# A minibinder against a DUF6575 domain protein

A tryptophan on a β-strand marks this site, surrounded by acidic loops and patches of nonpolar side chains. The target is a DUF6575 domain-containing protein from Cyanophyceae, and the binder is a helical protein of 81 residues.

Target sequence: MEPLIGWLLGKFPLNLKFIVHLEYFDGELLSLHENSEGDCYLYSWCDTDDIYHRWLVFRVTSRMLQQYIERKISLRHLILNPVDGFLYLLDIDRDRRVNNTYLVQPENLPELYIPDPDSYYSFSELNGETQEVDRRLIQQKVYGYNLSIS

Starting binder: RRRFLRFSSQRFFLLKRLFFKYLRHQRELGRPVDEPPSFEEFVEMFPDDFEDEEEARELYEEFLARFYKELRFFLSRRRRR

A model of the two together, with the target as the first chain:
């Protein structure tokens, strides 16, 4: 199992705060987070079993996030071109605890964890009321409108 | 009704979700997981994931196209069964 995934770490080294869902359909699929310095990270669901859900976690620039939101680049592009040159892979159990953390190079990702070439942003159309709040938060983070400090 | 979106990240996530739901279904019935469902079985298991039969057949064909890859990878992640 583990030899194909990446390098096991003892602990997830980042402290990230949830900002907004980018894709949500019967559960969390893709979400935007940030660290205390305002760096943007995405959590992208890629696998599950009886114990965990598995997430790819990686840094993106505001520019890359903007291009994804505008459907100029795909989710596949984001995952294969992480800003730091690597991704974290997190196994998070049903109690929201991180059980395993791996450091993974994009070229070593299992094919099945990599979205299709046409994996463009699609909005969370099933949750109409939260769409407006989500859009504002995305616009604030990506475009700098209506900064929360104001 | 849910919409089946073409050319979207949600389609990728949906297909993976359907695979894992099928595995759960087979396990609950005590069946082996080495074969995909028939179209009729697929439609019975996932009535909420498509609007009509034409959409269901399109979704099913994509599900089938990925099934053995998903299964092989799933089994390789597990220790011997």
């Amino acid at each position: 199992m583990e030899p194909l995934i990446g390098w096991l770490l003892g602990k997830f080294p980042l402290n990230l705060k949830f900002i907004v869902h980018l894709e949500y359909f019967d559960g969390e699929l893709l979400s935007l987070h940030e660290n205390s310095e305002g760096d943007c990270y995405l959590y992208s669901w890629c696998d599950t079993d009886d114990i965990y859900h598995r997430w790819l976690v990686f840094r993106v620039t505001s520019r890359m996030l903007q291009q994804y939101i505008e459907r100029k680049i795909s989710l596949r592009h984001l995952i294969l071109n992480p800003v730091d040159g690597f991704l974290y892979l997190l196994d998070i159990d049903r109690d929201r605890r991180v059980n395993n953390t791996y450091l993974v190079q994009p070229e070593n990702l299992p094919e099945l964890y990599i979205p299709d070439p046409d994996s463009y942003y699609s909005f969370s159309e099933l949750n109409g009321e939260t769409q407006e709040v989500d859009r504002r938060l995305i616009q604030q983070k990506v475009y700098g409108y209506n900064l929360s400090i104001s | 009704r849910r919409r089946f979106l073409r050319f979207s990240s949600q389609r990728f996530f949906l297909l993976k979700r359907l695979f894992f739901k099928y595995l759960r279904h087979q396990r609950e019935l005590g069946r082996p997981v080495d074969e995909p469902p028939s179209f009729e079985e697929f439609v019975e298991m996932f009535p909420d994931d498509f609007e009509d039969e034409e959409e269901a057949r399109e979704l099913y064909e994509e599900f089938l196209a990925r099934f053995y890859k998903e299964l092989r990878f799933f089994l390789s992640r597990r220790r011997r069964r």

All structures here are computed, and each mutation's effect is inferred from the modelled interface rather than measured. Each round is compared with the baseline, the best design so far. Mutated residues belong to the binder, and the partners they touch belong to the target.

## Helix 1 and the Trp45 surface

Round 1 makes F20L. Phe20, in helix 1, packs against Trp45, Asp47 and Thr48. Does F20L reduce predicted affinity?

Prediction: Yes, it seems to fall sharply. Leu20 keeps Trp45 and Thr48 but loses Asp47, and binder Arg24 comes near the like-charged target Arg94. Leucine probably cannot replace a broad, flat ring here.

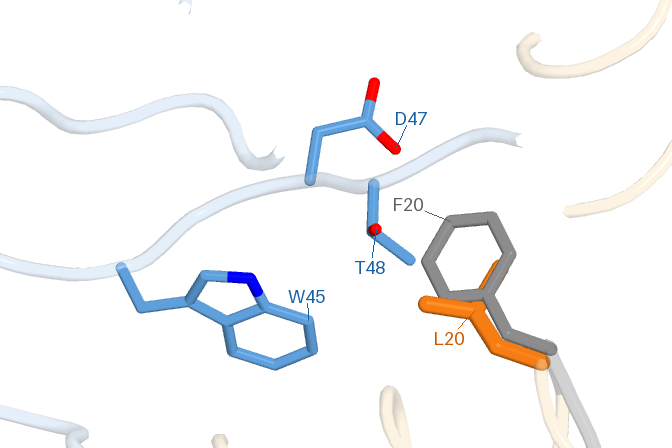
F20L beside target Trp45, Asp47 and Thr48, with the old side chain gray, the new one orange and target residues blue. Only one of the repeated predictions is pictured each time, with dashes for its possible hydrogen bonds; the text follows the consensus of the predictions, so the two can differ.

Round 2 combines F20Y, at the same spot, with R2V, where a loop arginine grazes Leu126. Does the pair raise, lower or preserve predicted binding?

Prediction: It lowers it. Tyr20 keeps Trp45 and Thr48 and hydrogen-bonds to Asp47, while Val2 has no steady partner. The hydroxyl may fit poorly despite its bond, but either mutation could be responsible.

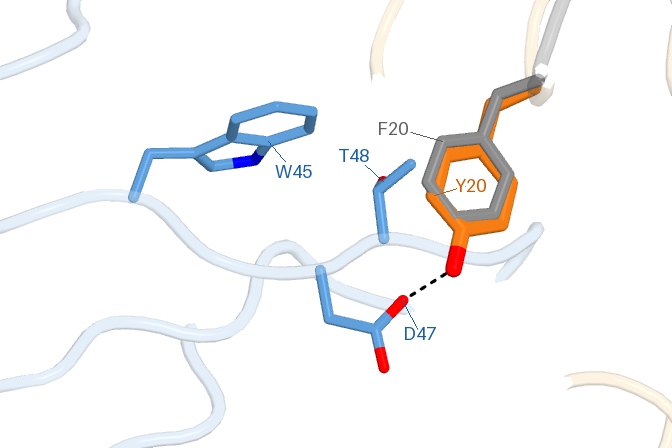
F20Y with target Trp45, Asp47 and Thr48.

Round 3 pairs F20I with E70V. Phe20 lies against Trp45, and Glu70, in helix 3, against Leu112. Would this variant outcompete the baseline?

Prediction: No, it would plausibly lose badly. No reliable bound arrangement emerges. Both new residues are β-branched, which helices tend to disfavor, and their effects cannot be separated here.

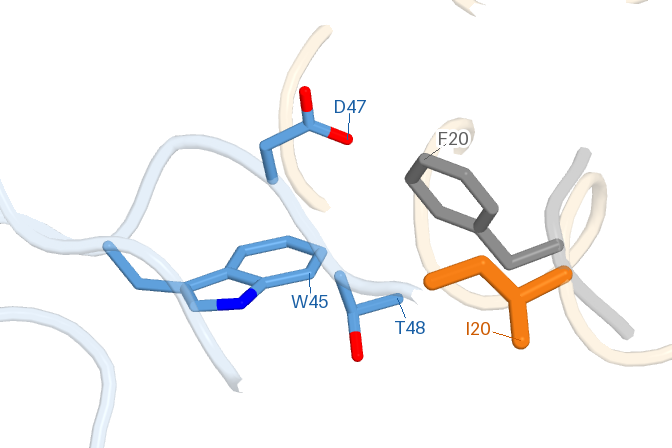
F20I laid onto the earlier design's pose, with target Trp45, Asp47 and Thr48.

Round 4 combines R2V with F20T, replacing the arginine near Leu126 and the ring on Trp45. Should this pair be avoided?

Prediction: Yes, modelled binding drops steeply, and the binder's placement becomes uncertain. Round 2 also contains R2V and fares less badly, suggesting that small, polar threonine is a much poorer substitute than tyrosine.

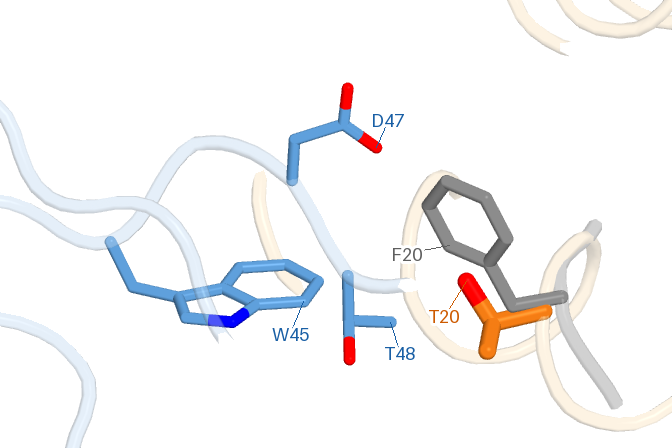
F20T with target Trp45, Asp47 and Thr48.

## The start of helix 1

Round 5 makes F12R. Phe12 rests on Ile114 and Pro115. Does the mutation reduce predicted affinity?

Prediction: Yes, apparently by a lot. The model finds no convincing way to seat the binder. Although acidic residues lie nearby, this nonpolar patch probably suits a ring better than a charged side chain.

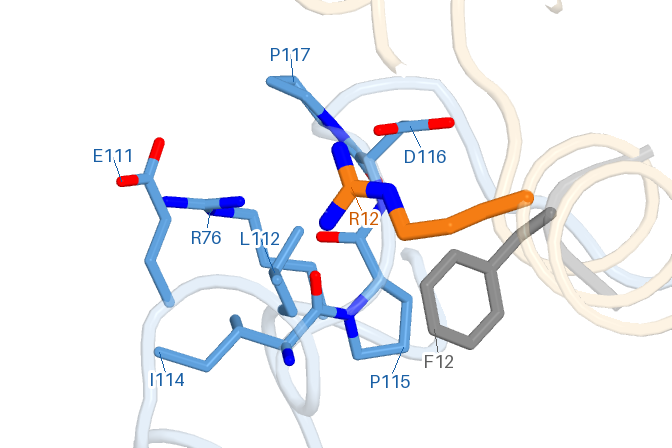
F12R laid onto the earlier design's pose, near target Leu112, Ile114, Pro115 and Asp116.

Round 6 joins S9V to F20L on the Trp45 surface. Ser9 hydrogen-bonds to Glu23, Tyr68 and the Tyr120 backbone, and touches Leu75 and Ser119. Is predicted binding raised, lowered or preserved?

Prediction: It is greatly lowered, with no dependable docking. Valine lacks the hydroxyl for serine's side-chain bonds, but F20L is already damaging alone, so the cost of S9V is unknown.

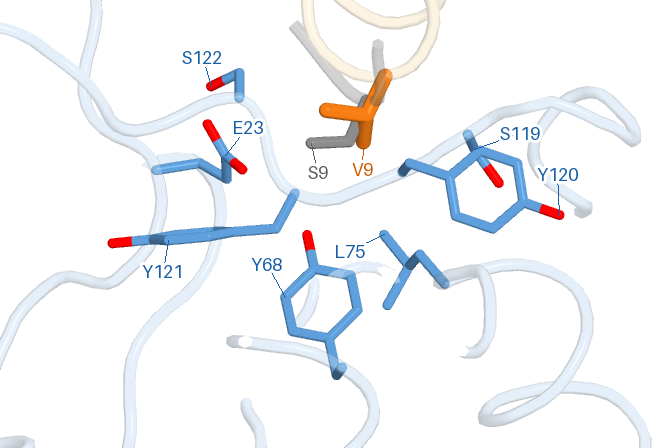
S9V among target Glu23, Tyr68, Leu75, Ser119 and Tyr120.

Round 7 makes Q10L. Gln10 hydrogen-bonds to Glu23. Would the variant outcompete the baseline?

Prediction: Yes, plausibly it would. Leu10 packs against Ser122 and Leu126, and binder Leu14 picks up Phe25. Covering this surface seems worth more than the lost hydrogen bond. Q10L joins the baseline.

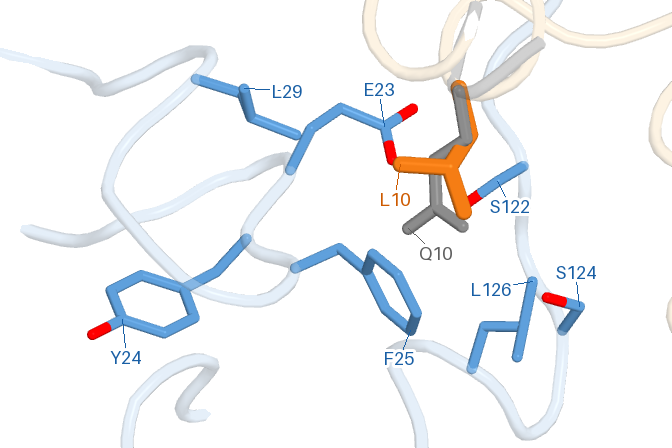
Q10L near target Glu23, Phe25, Ser122 and Leu126.

## Helix 3 and the Leu112 loop

Round 8 makes E62D. Glu62, in helix 3, has no lasting target contact. Should E62D be avoided?

Prediction: Not necessarily; it looks neutral. Asp62 keeps the charge and likewise stays clear of the target, which probably explains the indifference. The baseline stands.

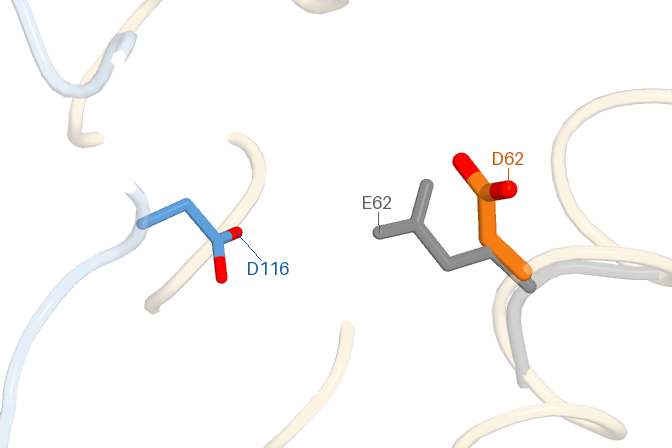
E62D with target Asp116.

Round 9 makes R79H. Arg79, near the end of helix 3, hydrogen-bonds to the backbone of Met1. Does R79H reduce predicted affinity?

Prediction: No, affinity seems steady. His79 loses the bond, but a contact between two chain ends, which are often mobile, may be worth little. The mutation is not kept.

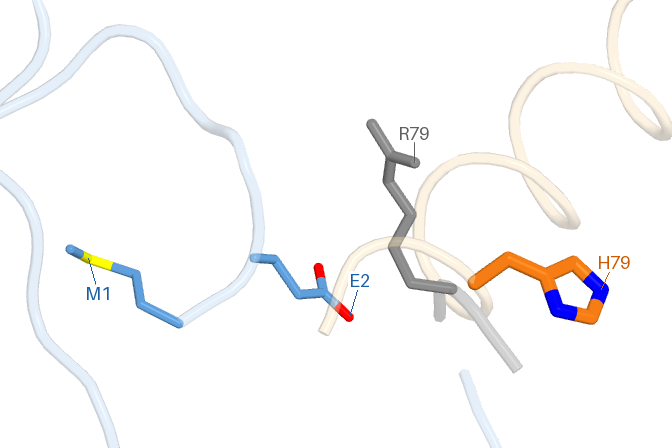
R79H near target Met1 and Glu2.

Round 10 combines F12Y, on Ile114 and Pro115, with S76P, at a helix 3 position without a steady partner. Do they raise, lower or preserve predicted binding?

Prediction: They lower it. Tyr12 keeps both partners, but the binder shifts: its Leu10 leaves Leu126, its Lys69 leaves Leu112, and its Lys21 loses a salt bridge to Asp26. Proline disrupting the helix is a likely cause, though neither mutation is isolated.

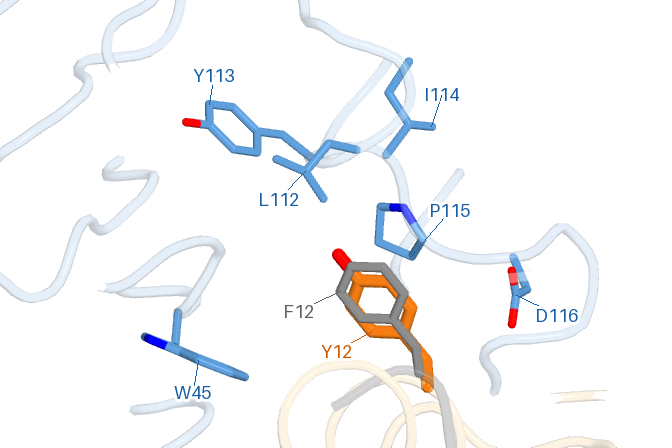
F12Y near target Tyr113, Ile114, Pro115 and Asp116.

Round 11 makes R79A, replacing the arginine that bonds to the Met1 backbone. Would it outcompete the baseline?

Prediction: Plausibly not; they look evenly matched. Ala79 has no stable contact. With histidine and alanine both tolerated, that bond appears dispensable. The baseline is unchanged.

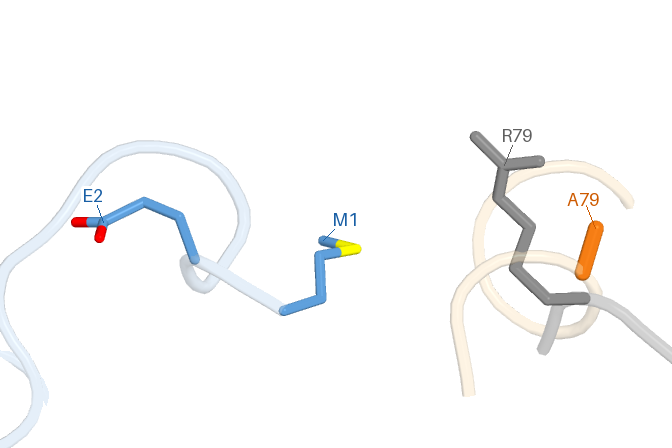
R79A near target Met1 and Glu2.

Round 12 makes E70V alone. Glu70 lies against Leu112. Should this mutation be avoided?

Prediction: Yes, modelled binding drops heavily. Val70 still touches Leu112, but binder Lys69 moves off it to pack against Glu111, and binder Lys21 loses its bridge to Asp26. These changes hardly explain so large a fall; valine may unsettle the helix. Round 3's loss therefore cannot be pinned on F20I.

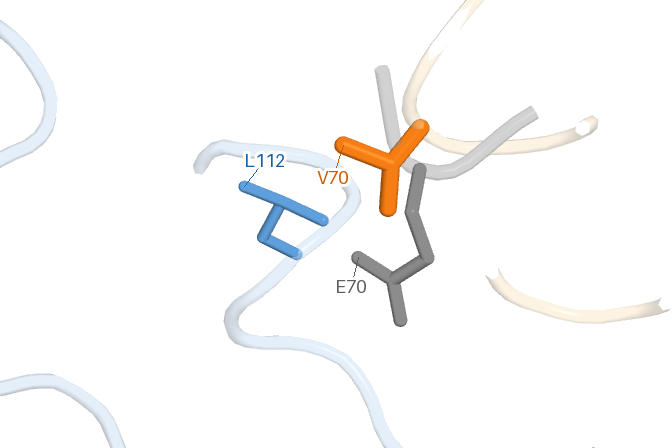
E70V beside target Leu112, with the old binder laid onto the new pose.

## Around Phe25, Trp45 and Asp47

Round 13 pairs L10Y with F20A. Leu10 touches Ser122 and Leu126, while Phe20 covers Trp45, Asp47 and Thr48. Does the pair reduce predicted affinity?

Prediction: Yes, it seems to plunge. Tyr10 packs against Phe25 and Leu126, but Ala20 only brushes Thr48, and binder Arg17 loses Trp45. Given the earlier rounds, the missing ring is the likelier cause, leaving Tyr10's own effect unclear.

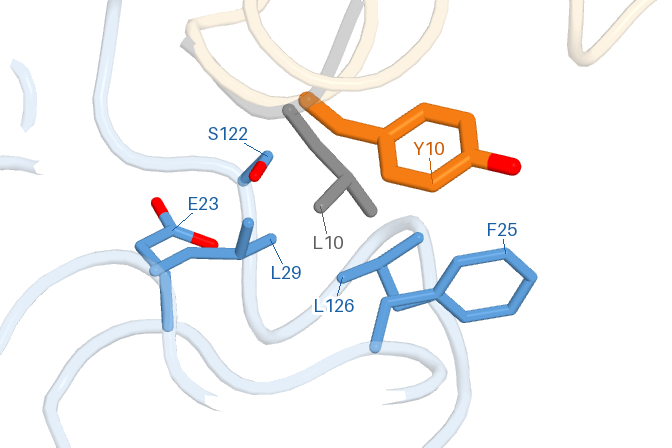
L10Y among target Glu23, Phe25, Ser122 and Leu126.

Round 14 combines R17H and R77Y. Arg17, in helix 1, lies on Trp45 and bonds to the backbone of Phe25 and Asp26. Arg77, in helix 3, forms a salt bridge with Asp47 and bonds to the Thr48 backbone. Is predicted binding raised, lowered or preserved?

Prediction: It is lowered. His17 keeps only Trp45, probably being too short for the backbone bonds. Tyr77 turns to Ile5 and Pro110, while binder Arg78 takes over Asp47. Either mutation could contribute.

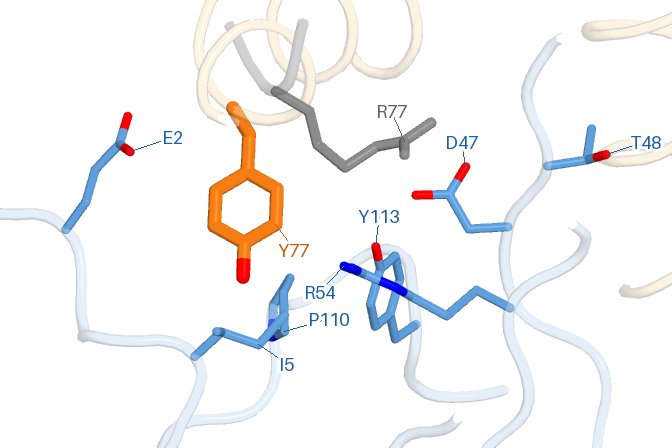
R77Y near target Ile5, Asp47, Thr48 and Pro110.

Round 15 makes F12W and L14V in helix 1. Phe12 touches Ile114 and Pro115, and Leu14 touches Phe25. Would this variant outcompete the baseline?

Prediction: Yes, it plausibly would. Trp12 keeps both partners and adds Tyr113 and Asp116. Val14 stays on Phe25, now joined by binder Phe46 and Pro47. The larger ring's coverage is an appealing explanation, but the smaller valine may also help. Both mutations enter the baseline.

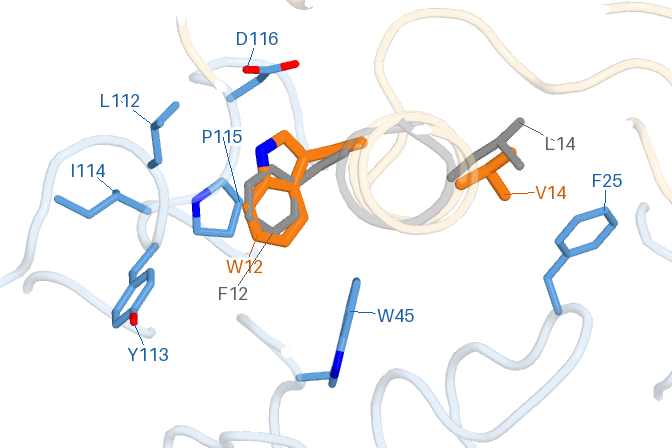
F12W and L14V near target Phe25, Tyr113, Ile114, Pro115 and Asp116.

## The binder's loops and the edges of the site

Round 16 makes two loop mutations, F7G and F46L. Phe7 packs against Asp118 and shares a backbone hydrogen bond with Tyr120, and Phe46 touches Phe25. Should the pair be avoided?

Prediction: No, it boosts modelled binding. Gly7 only skims Arg71, Asp118 and Tyr120, Leu46 has no steady partner, and binder Arg78 gains a salt bridge to Asp50. The contacts do not readily explain the gain, though glycine might relax the loop. Both are carried forward.

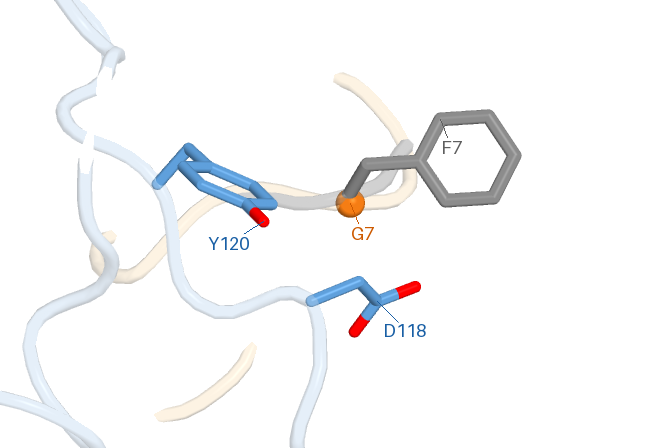
F7G beside target Asp118 and Tyr120.

Round 17 makes R77F. Arg77 forms a salt bridge with Asp47. Does R77F reduce predicted affinity?

Prediction: No, it seems to hold steady. Phe77 packs against Pro3, Ile5, Pro110 and Tyr113, while binder Arg78 switches from Asp50 to Asp47, perhaps compensating. This tolerance of a ring hints that R17H is the costlier mutation in round 14. R77F is not kept.

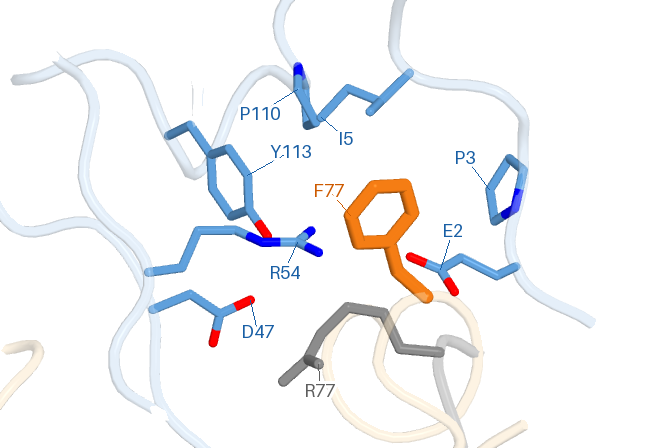
R77F near target Pro3, Ile5, Asp47, Pro110 and Tyr113.

Round 18 pairs S9T with R78N. Ser9 bonds to Glu23, Tyr68 and Tyr120, and Arg78, in helix 3, bridges to Asp50. Do they raise, lower or preserve predicted binding?

Prediction: They preserve it. Thr9 keeps the bonds to Tyr68 and Tyr120, adds one to the Ser119 backbone, and now packs against Glu23. Asn78 just grazes Asp49. Retaining a hydroxyl probably suffices at position 9, although opposing effects could cancel. The baseline stays.

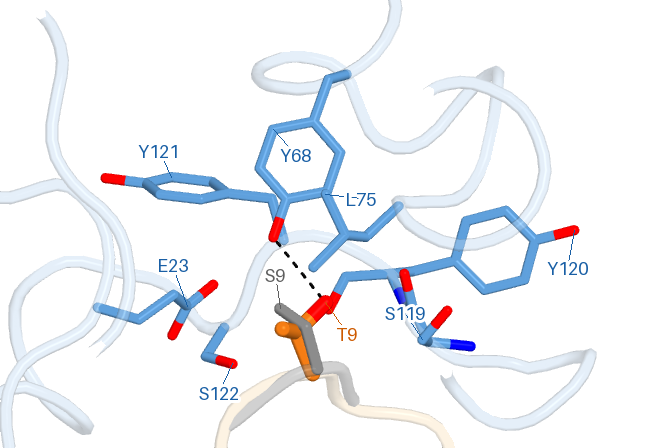
S9T among target Glu23, Tyr68, Ser119, Tyr120 and Ser122.

Round 19 combines V14R and F20L. Val14 touches Phe25, and Phe20 touches Trp45, Asp47 and Thr48. Would the variant outcompete the baseline?

Prediction: No, it would plausibly lose by a wide margin. Both new residues keep those partners, so the contacts do not explain the drop. Round 1 points to F20L: leucine may touch the same residues without fitting them as well as a ring.

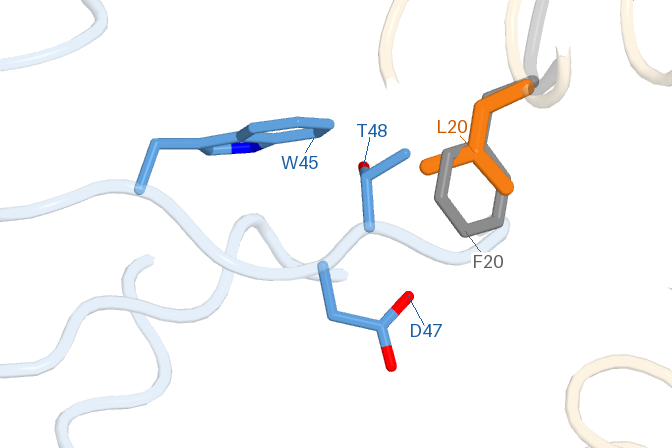
F20L with target Trp45, Asp47 and Thr48.

## What the target wants

The best design carries F7G, Q10L, F12W, L14V and F46L. It has a confidently modelled interface and is predicted to bind far better than the starting binder.

Final binder: RRRFLRGSSLRWFVLKRLFFKYLRHQRELGRPVDEPPSFEEFVEMLPDDFEDEEEARELYEEFLARFYKELRFFLSRRRRR

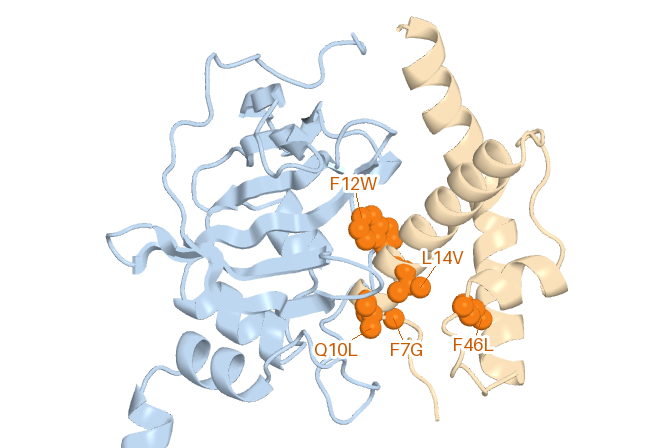
The final complex, with the target pale blue, the binder pale orange and side chains that differ from the start as orange spheres.

The predictions favor a binder anchored by helix 1, with Phe20 against target Trp45, a large aromatic at position 12 over Ile114 and Pro115, and leucine at position 10 by Ser122. Position 9 suits a small hydroxyl side chain for Tyr68 and Tyr120, and Arg17 supplies the reach to bond to the backbone around Asp26. Val14, Gly7 and Leu46 belong to favored pairs, without individual credit.

Binder Phe13 and Lys16 also pack against Trp45. Along helix 3, Phe73 covers Pro110, Leu112 and Tyr113, while Arg66 and Lys69 pair with Asp116 and Glu111. None of these is varied, so their importance is untested. Positions 62, 77 and 79 tolerate the single mutations tried.

The predictions argue against replacing Phe20, since every variant that does so fares worse, and against arginine at 12 or valine at 70. Proline within helix 3 and histidine at 17 are also suspect, though each is seen only in a pair.